Nanobody mutations against a bacterial DNA methyltransferase domain

The starting design is a 117-residue nanobody that sits with its CDR2 and CDR3 loops against a largely helical surface. Its target is an N6 adenine-specific DNA methyltransferase N-terminal domain-containing protein from Pseudomonadota.

Target sequence: MNQQSLSAFIWSVADLLRGDYKQSDYGKVILPFTVLRRLDCVLEPTKAAVLSELAEKETQGLNPEPFLLRKSKQSFYNQSPLDLPKLLGDPDNISHNLFTYVQGFSPAVRDVFERFEFQAQVERLAKAVLISTQK

Starting binder: QVQLQESGGGLVQAGGSLRLSCKASGIIFRSTLFTWYRQAPGKERELVALITEEGRTFTVDSVKGRFTISRDNVQNTVYLEMNNLKPEDTAVYYCNALDISTFEDYWGQGTQVTVSS

The predicted pose of the binder on its target:
């Protein structure tokens, strides 16, 4: 994933969502996809430790957030078991899985994707594919 | 206080070239992703190109091969080199900065590019 060009990554995700619609529609998700890819790359080295910590703290009935922040070694985390390789590897569920993945981020990051209106843009792209191609 | 100052716009004949600049102050430039947008009258603002804090770039297909985004981490400036300009490139061009470490974003005031036929 980290060795893939940014353009190739963006078009790989766009192709999974792609239907018969204009390049301008892709422009609305290019920035969010770029941010998503960057955040996934930054979190990758510690993701397994974060997921293990989440499972442990939930078993203990504790608020996991401060522990997840420490394990991620960043100012943010993602608690979804998904990552970008898994998203690209499950194309039939890409729209749902993108939503689930973004929901796994800590609050400040989720707010960025809300400001992007990311969920609405992904749903619009997915509906355009269904309508135009009837696949 | 964060400031983004775009410059380099103007009137140019079709086929001509312009270089837009976005000088940033009051931000941590090295942790910031930059995007150029444009907005033509009566149209939605659209992404044109972006460059990550690592220097990775993306350009939309309609301008690929004609526009190049770059950054100078010493001068804290982002550029959009525009070649072979077409009348449909006429728009106000905006610089956007997103700090990946704080998740705050900022907009410039825009610079007008007008391409005559």
């Amino acid at each position: 994933m980290n060795q893939q060009s940014l353009s190739a990554f963006i078009w790989s995700v766009a192709d999974l969502l792609r239907g018969d619609y204009k390049q301008s529609d892709y422009g609305k998700v290019i920035l969010p996809f770029t941010v998503l890819r960057r955040l996934d790359c930054v979190l990758e080295p510690t993701k397994a430790a974060v997921l293990s910590e989440l499972a442990e703290k939930e078993t203990q009935g504790l608020n996991p957030e401060p522990f997840l922040l420490r394990k991620s070694k960043q100012s943010f985390y993602n608690q979804s078991p998904l990552d970008l390789p898994k998203l690209l590897g499950d194309p039939d569920n890409i729209s749902h899985n993108l939503f689930t993945y973004v929901q796994g981020f800590s609050p400040a990051v989720r707010d960025v994707f809300e400001r992007f209106e990311f969920q609405a843009q992904v749903e619009r792209l997915a509906k355009a594919v269904l309508i135009s191609t009837q696949k | 206080q964060v400031q983004l100052q775009e410059s380099g716009g103007g009137l140019v004949q079709a086929g001509g070239s312009l270089r837009l600049s976005c000088k940033a102050s009051g931000i941590i430039f090295r942790s910031t992703l930059f995007t150029w947008y444009r907005q033509a009258p009566g149209k939605e603002r659209e992404l044109v190109a972006l460059i990550t804090e690592e220097g990775r770039t993306f350009t939309v297909d309609s301008v690929k091969g004609r526009f190049t985004i770059s950054r100078d981490n010493v001068q804290n400036t982002v550029y959009l080199e525009m070649n072979n300009l077409k009348p449909e490139d006429t728009a106000v061009y905006y610089c956007n900065a997103l700090d990946i470490s704080t998740f705050e974003d900022y907009w410039g005031q825009g610079t007008q590019v007008t391409v005559s036929s």

Residues are numbered sequentially along each chain, not by an antibody scheme. In CDR2, Leu50 rests on target Thr34, and Phe58 on target Ile10, Trp11 and Ile30. Binder Glu53 and Glu54 form salt bridges with target Arg38. In CDR3, Phe103 lies against target Leu39, Phe76, Val109 and Val112. All structures and binding outcomes here are computed predictions, not measurements.

1. What happens to binding when the binder carries p.Arg56Tyr? Prediction: Binding probably deteriorates sharply. Binder Arg56 hydrogen-bonds to the backbone of target Asn2, although it lies near the like charge of target Arg37. With tyrosine, the binder cannot be placed reliably, perhaps because a rigid ring fits poorly here.

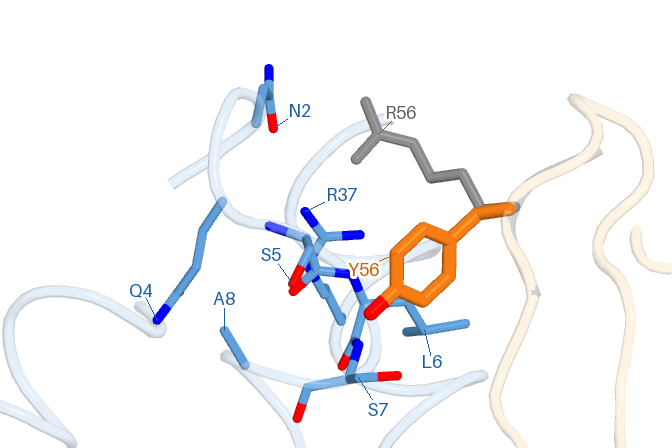
The p.Arg56Tyr mutation overlaid on the earlier pose near target Asn2 and Arg37, with the old side chain gray, the new one orange and target residues blue. These views use one predicted model apiece and draw its polar contacts as dashes; the text goes by what most predictions agree on, which may be fewer bonds.

2. Gain, loss or no change from p.Thr52Arg? Prediction: A large loss. Binder Thr52 grazes target Thr34, and the variant has no dependable docking position. A long, positive side chain may be unwelcome so near target Arg37 and Arg38.

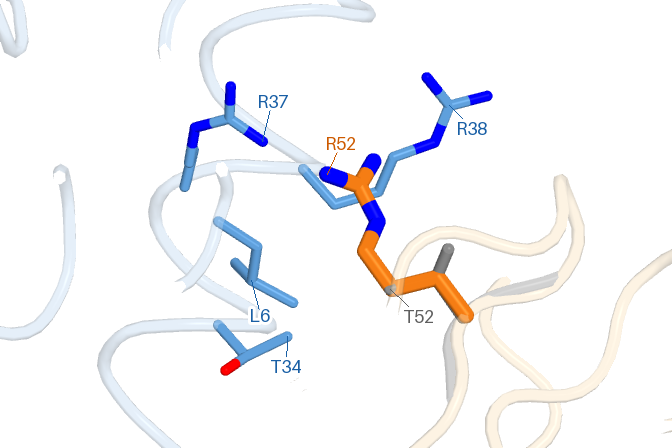
The p.Thr52Arg mutation overlaid near target Thr34, Arg37 and Arg38.

3. Is the variant with p.Leu50Val and p.Arg56Ile a stronger binder? Prediction: No, it is expected to be much weaker. Binder Leu50 and Arg56 contact target Thr34 and Asn2 respectively, but their replacements yield no trustworthy complex. Shorter, beta-branched side chains may miss those partners, though either mutation could be responsible.

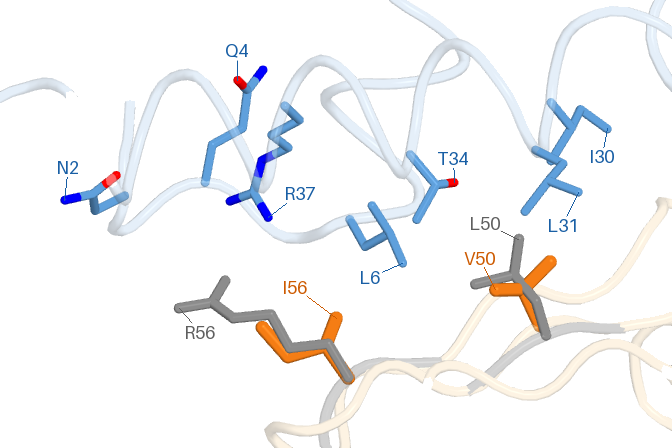
The p.Leu50Val and p.Arg56Ile mutations overlaid near target Asn2, Thr34 and Arg37.

4. By the best estimate, does p.Leu98Phe strengthen, weaken or preserve binding? Prediction: It strengthens binding greatly, by this estimate. In CDR3, Leu98 only brushes target Val35 and Phe116, whereas phenylalanine nestles against target Val35 and Val112. The larger ring likely fills hydrophobic space that leucine leaves open. This variant becomes the running best.

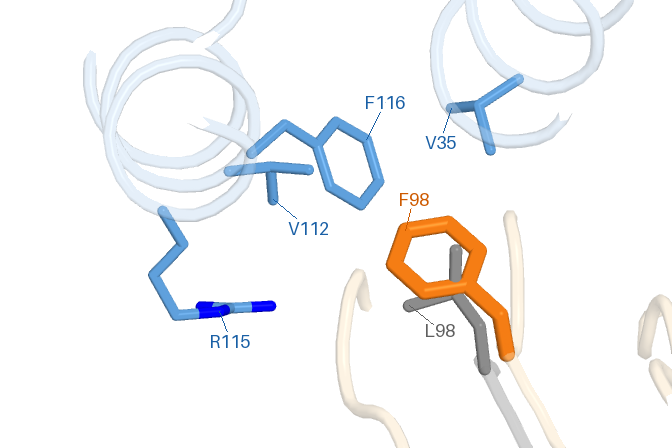
The p.Leu98Phe mutation among target Val35, Val112, Arg115 and Phe116.

5. Are p.Leu33Ile and p.Ile100Leu worth making together? Prediction: Probably, yes; a gain is expected. In CDR1, position 33 trades glancing contact with target Leu31 and Thr34 for packing against target Val35. Binder position 100 stays loosely engaged. Binder Phe98 gains target Phe116, while binder Ser101 loses a backbone hydrogen bond to target Ser75. A snugger hydrophobic fit may explain the gain, though neither mutation is isolated. Both join the running best.

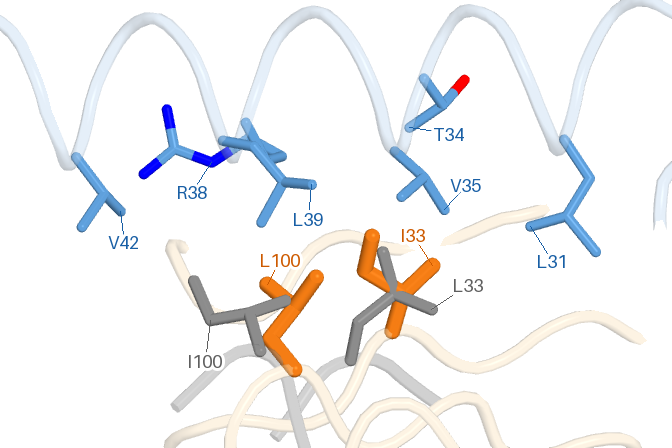
The p.Leu33Ile and p.Ile100Leu mutations beside target Leu31, Val35, Arg38 and Leu39.

6. How does binding respond to p.Arg56Lys with p.Phe98Trp? Prediction: It probably deteriorates greatly. Binder Lys56 only skims target Gln3. Binder Trp98 keeps target Val112 and Phe116 but exchanges Val35 for Leu31. Binder Leu47 and Glu54 also lose packing against target Ile30 and Arg38 respectively. The bulkier indole may shift the interface, but the lysine could contribute too.

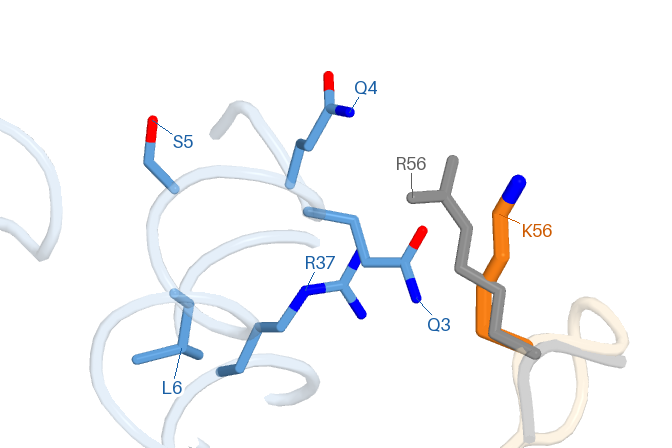
The p.Arg56Lys mutation near target Gln3, Leu6 and Arg37.

7. Gain, loss or no change from p.Leu100Pro? Prediction: A heavy loss. Binder Leu100 lightly touches target Val35, Arg38 and Leu39, and with proline no convincing complex emerges. Such light contacts suggest that the harm comes from proline constraining the CDR3 backbone.

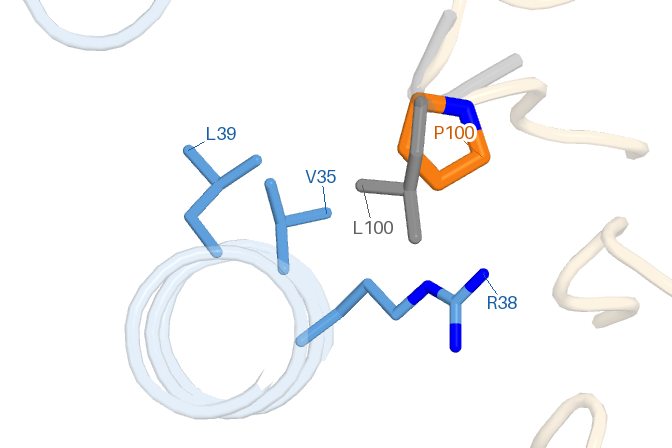
The p.Leu100Pro mutation beside target Val35, Arg38 and Leu39.

8. Do p.Glu53Asp and p.Asp105Gln make a stronger binder? Prediction: Yes, stronger as modelled. Binder Asp53 keeps the salt bridge to target Arg38 but gives up glutamate's packing there. Binder Gln105 brushes target Leu31 and Phe116, where aspartate has no lasting contact. These contacts do not clearly explain the gain, although removing a charge beside hydrophobic residues might help. Both mutations enter the running best.

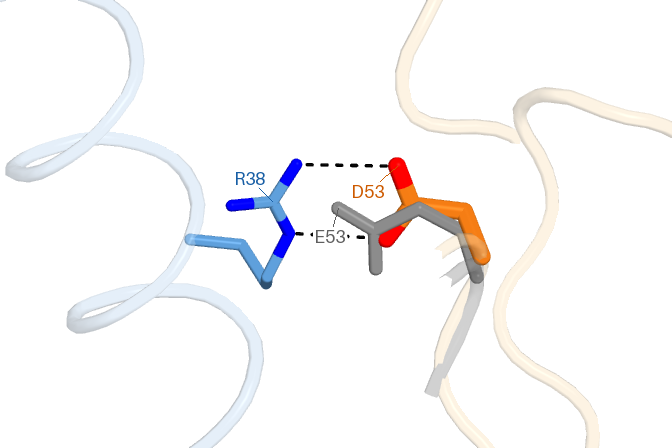
The p.Glu53Asp mutation with target Arg38.

9. Is p.Arg56Gly likely to strengthen, weaken or preserve binding? Prediction: It preserves binding, by this estimate. Glycine removes the positive charge near target Arg37 and just reaches target Leu6. Binder Phe58 picks up target Trp11, and binder Leu100 target Leu39. Arginine thus seems dispensable, so the loss in round 1 more likely reflects what tyrosine adds. The running best keeps Arg56.

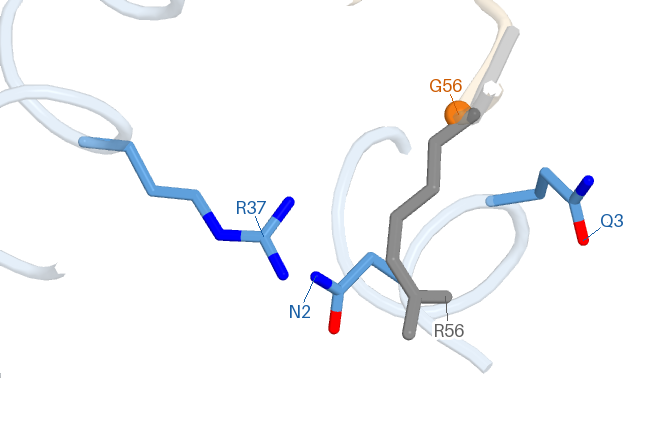
The p.Arg56Gly mutation near target Asn2, Gln3 and Arg37.

10. Is it worth combining p.Thr52Asp and p.Ser101Lys? Prediction: Not for binding; no change is expected. Binder Asp52 retains faint contacts with target Leu6 and Thr34 and approaches target Arg38 without forming a salt bridge. Binder Lys101, like serine, merely grazes target Ser75. New framework packing against target Gln23, Ser24 and Gly27 may offset binder Phe58 losing target Leu6 and Ser7. Neither mutation is kept.

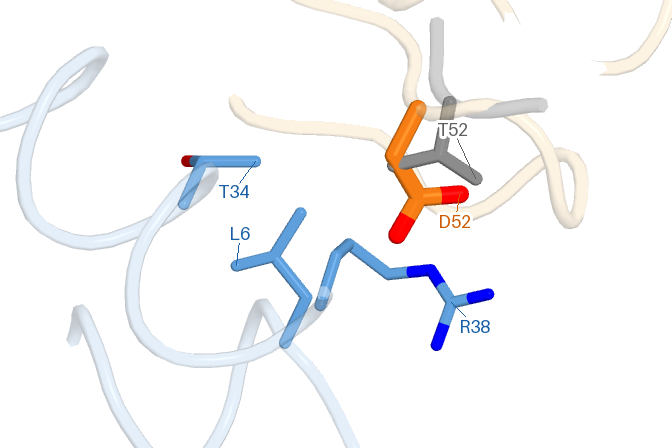
The p.Thr52Asp mutation beside target Leu6, Thr34 and Arg38.

11. What happens to binding with p.Asp53Leu and p.Phe58Leu? Prediction: It probably falls steeply. Leucine cannot reproduce the salt bridge from binder Asp53 to target Arg38, and it offers less surface than binder Phe58, which covers target Leu6, Ser7, Ile10 and Ile30. The variant's placement is uncertain, and either loss could matter.

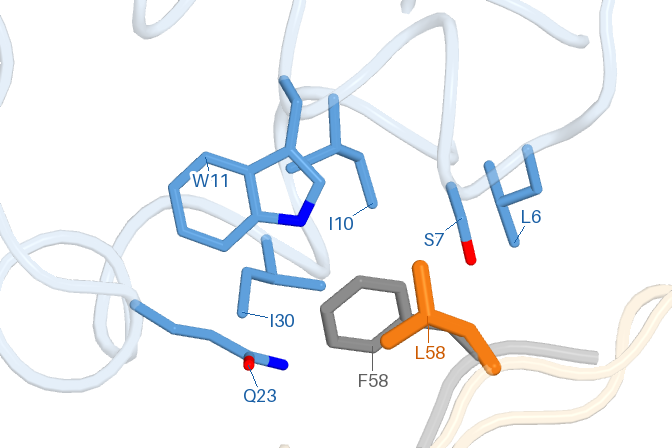
The p.Phe58Leu mutation overlaid near target Leu6, Ser7, Ile10 and Ile30.

12. Gain, loss or no change from p.Glu54Ala with p.Thr57Leu? Prediction: A large loss. Binder position 54 loses both its salt bridge and its packing with target Arg38, and binder position 57 no longer skims target Leu6 and Ser7. Binder Leu50 and Phe58 shed some packing, though Phe103 gains target Leu39. The missing charge pair is a plausible cause but is not tested alone.

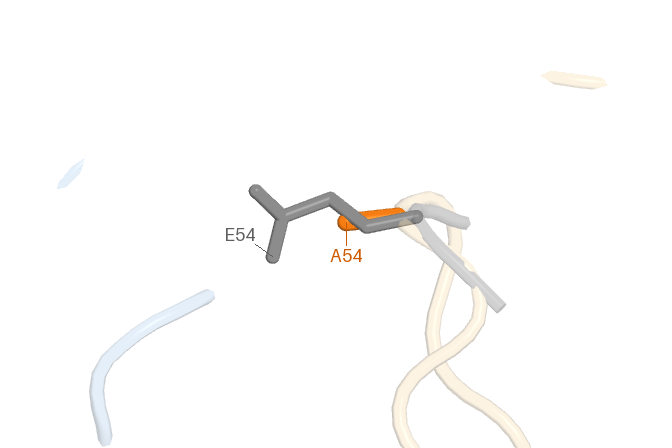
The p.Glu54Ala mutation, with the old binder overlaid on the new pose.

13. Is the p.Ser101Pro variant a stronger binder? Prediction: No, it is expected to be weaker. Light contact with target Ser75 becomes a backbone hydrogen bond, and the framework gains contacts with target Gln23 and Gly27. However, binder Glu44 loses its salt bridge to target Lys28. These mixed changes leave the cause unclear, though proline may strain CDR3.

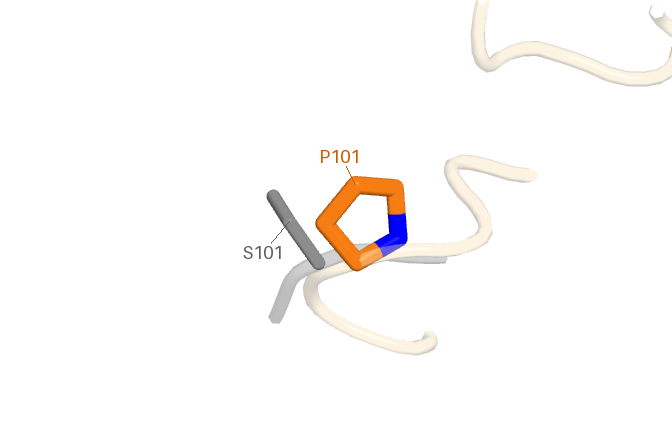
A close-up of the binder's p.Ser101Pro mutation.

14. Would p.Phe58His with p.Phe103Ser strengthen, weaken or preserve binding? Prediction: The pair weakens it, by this estimate. Binder His58 keeps target Leu6 and Ile30 and hydrogen-bonds to Ser7, but loses Ile10. Binder Ser103 scarcely reaches target Val109 and Val112, and lacks phenylalanine's packing with target Phe76 and backbone hydrogen bond to target Arg115. Lost hydrophobic coverage probably outweighs contacts gained elsewhere, though each mutation's share is unknown.

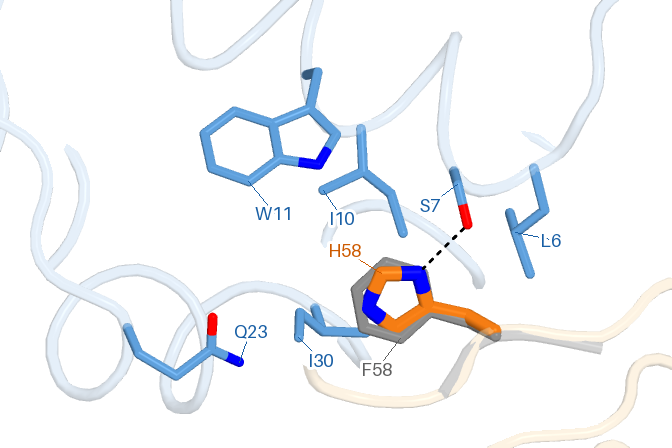
The p.Phe58His mutation among target Leu6, Ser7, Ile10 and Ile30.

15. Are p.Glu54Gln and p.Leu100Ala worth adopting? Prediction: Probably not; binding is expected to fall. Binder Gln54, similar to glutamate in size but neutral, loses hold of target Arg38. Binder Ala100 rests against that arginine, as Leu100 does in the running best, and binder Asp53 adds packing there. This points toward the lost salt bridge, without ruling out the alanine.

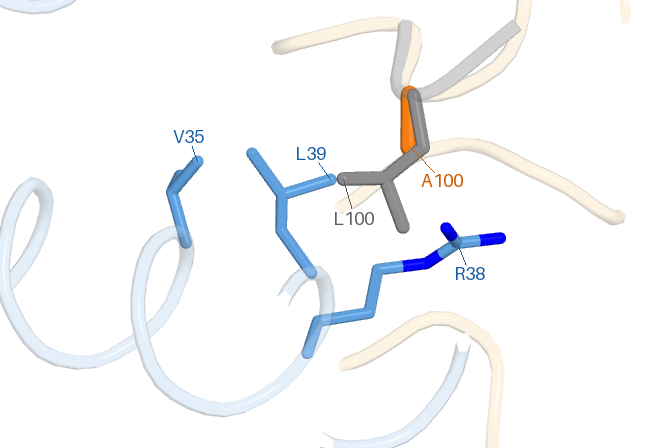
The p.Leu100Ala mutation beside target Val35, Arg38 and Leu39.

The overall best is the round 8 design, carrying p.Leu33Ile, p.Glu53Asp, p.Leu98Phe, p.Ile100Leu and p.Asp105Gln. Its interface is confidently modelled, and it is predicted to bind far better than the start.

Final binder: QVQLQESGGGLVQAGGSLRLSCKASGIIFRSTIFTWYRQAPGKERELVALITDEGRTFTVDSVKGRFTISRDNVQNTVYLEMNNLKPEDTAVYYCNAFDLSTFEQYWGQGTQVTVSS

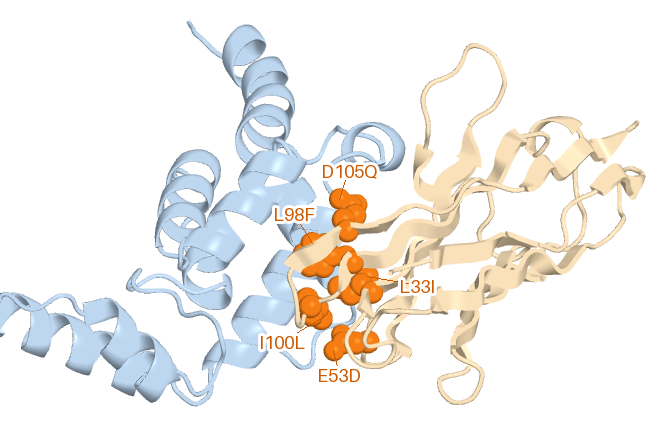
The whole final complex, with the target pale blue, the binder pale orange and side chains that differ from the start as orange spheres.

The predictions favor hydrophobic coverage of this target's helices. The clearest case is phenylalanine at binder position 98, against target Val35, Val112 and Phe116. Binder Phe103 covers target Phe76, Val109 and Val112, while binder Phe58 covers the patch around target Ile10 and Ile30. Aliphatic side chains at binder positions 33, 47, 50 and 100 complete the packing. The predictions also favor acidic side chains, with binder Asp53 and Glu54 facing target Arg38 and binder Glu44 facing target Lys28.

In the binder, they disfavor arginine at 52, tyrosine at 56 and proline at 100 or 101. With less certainty, because the mutations come in pairs, they also disfavor neutralizing 53 or 54, replacing Phe58 or Phe103, and enlarging Phe98 to tryptophan.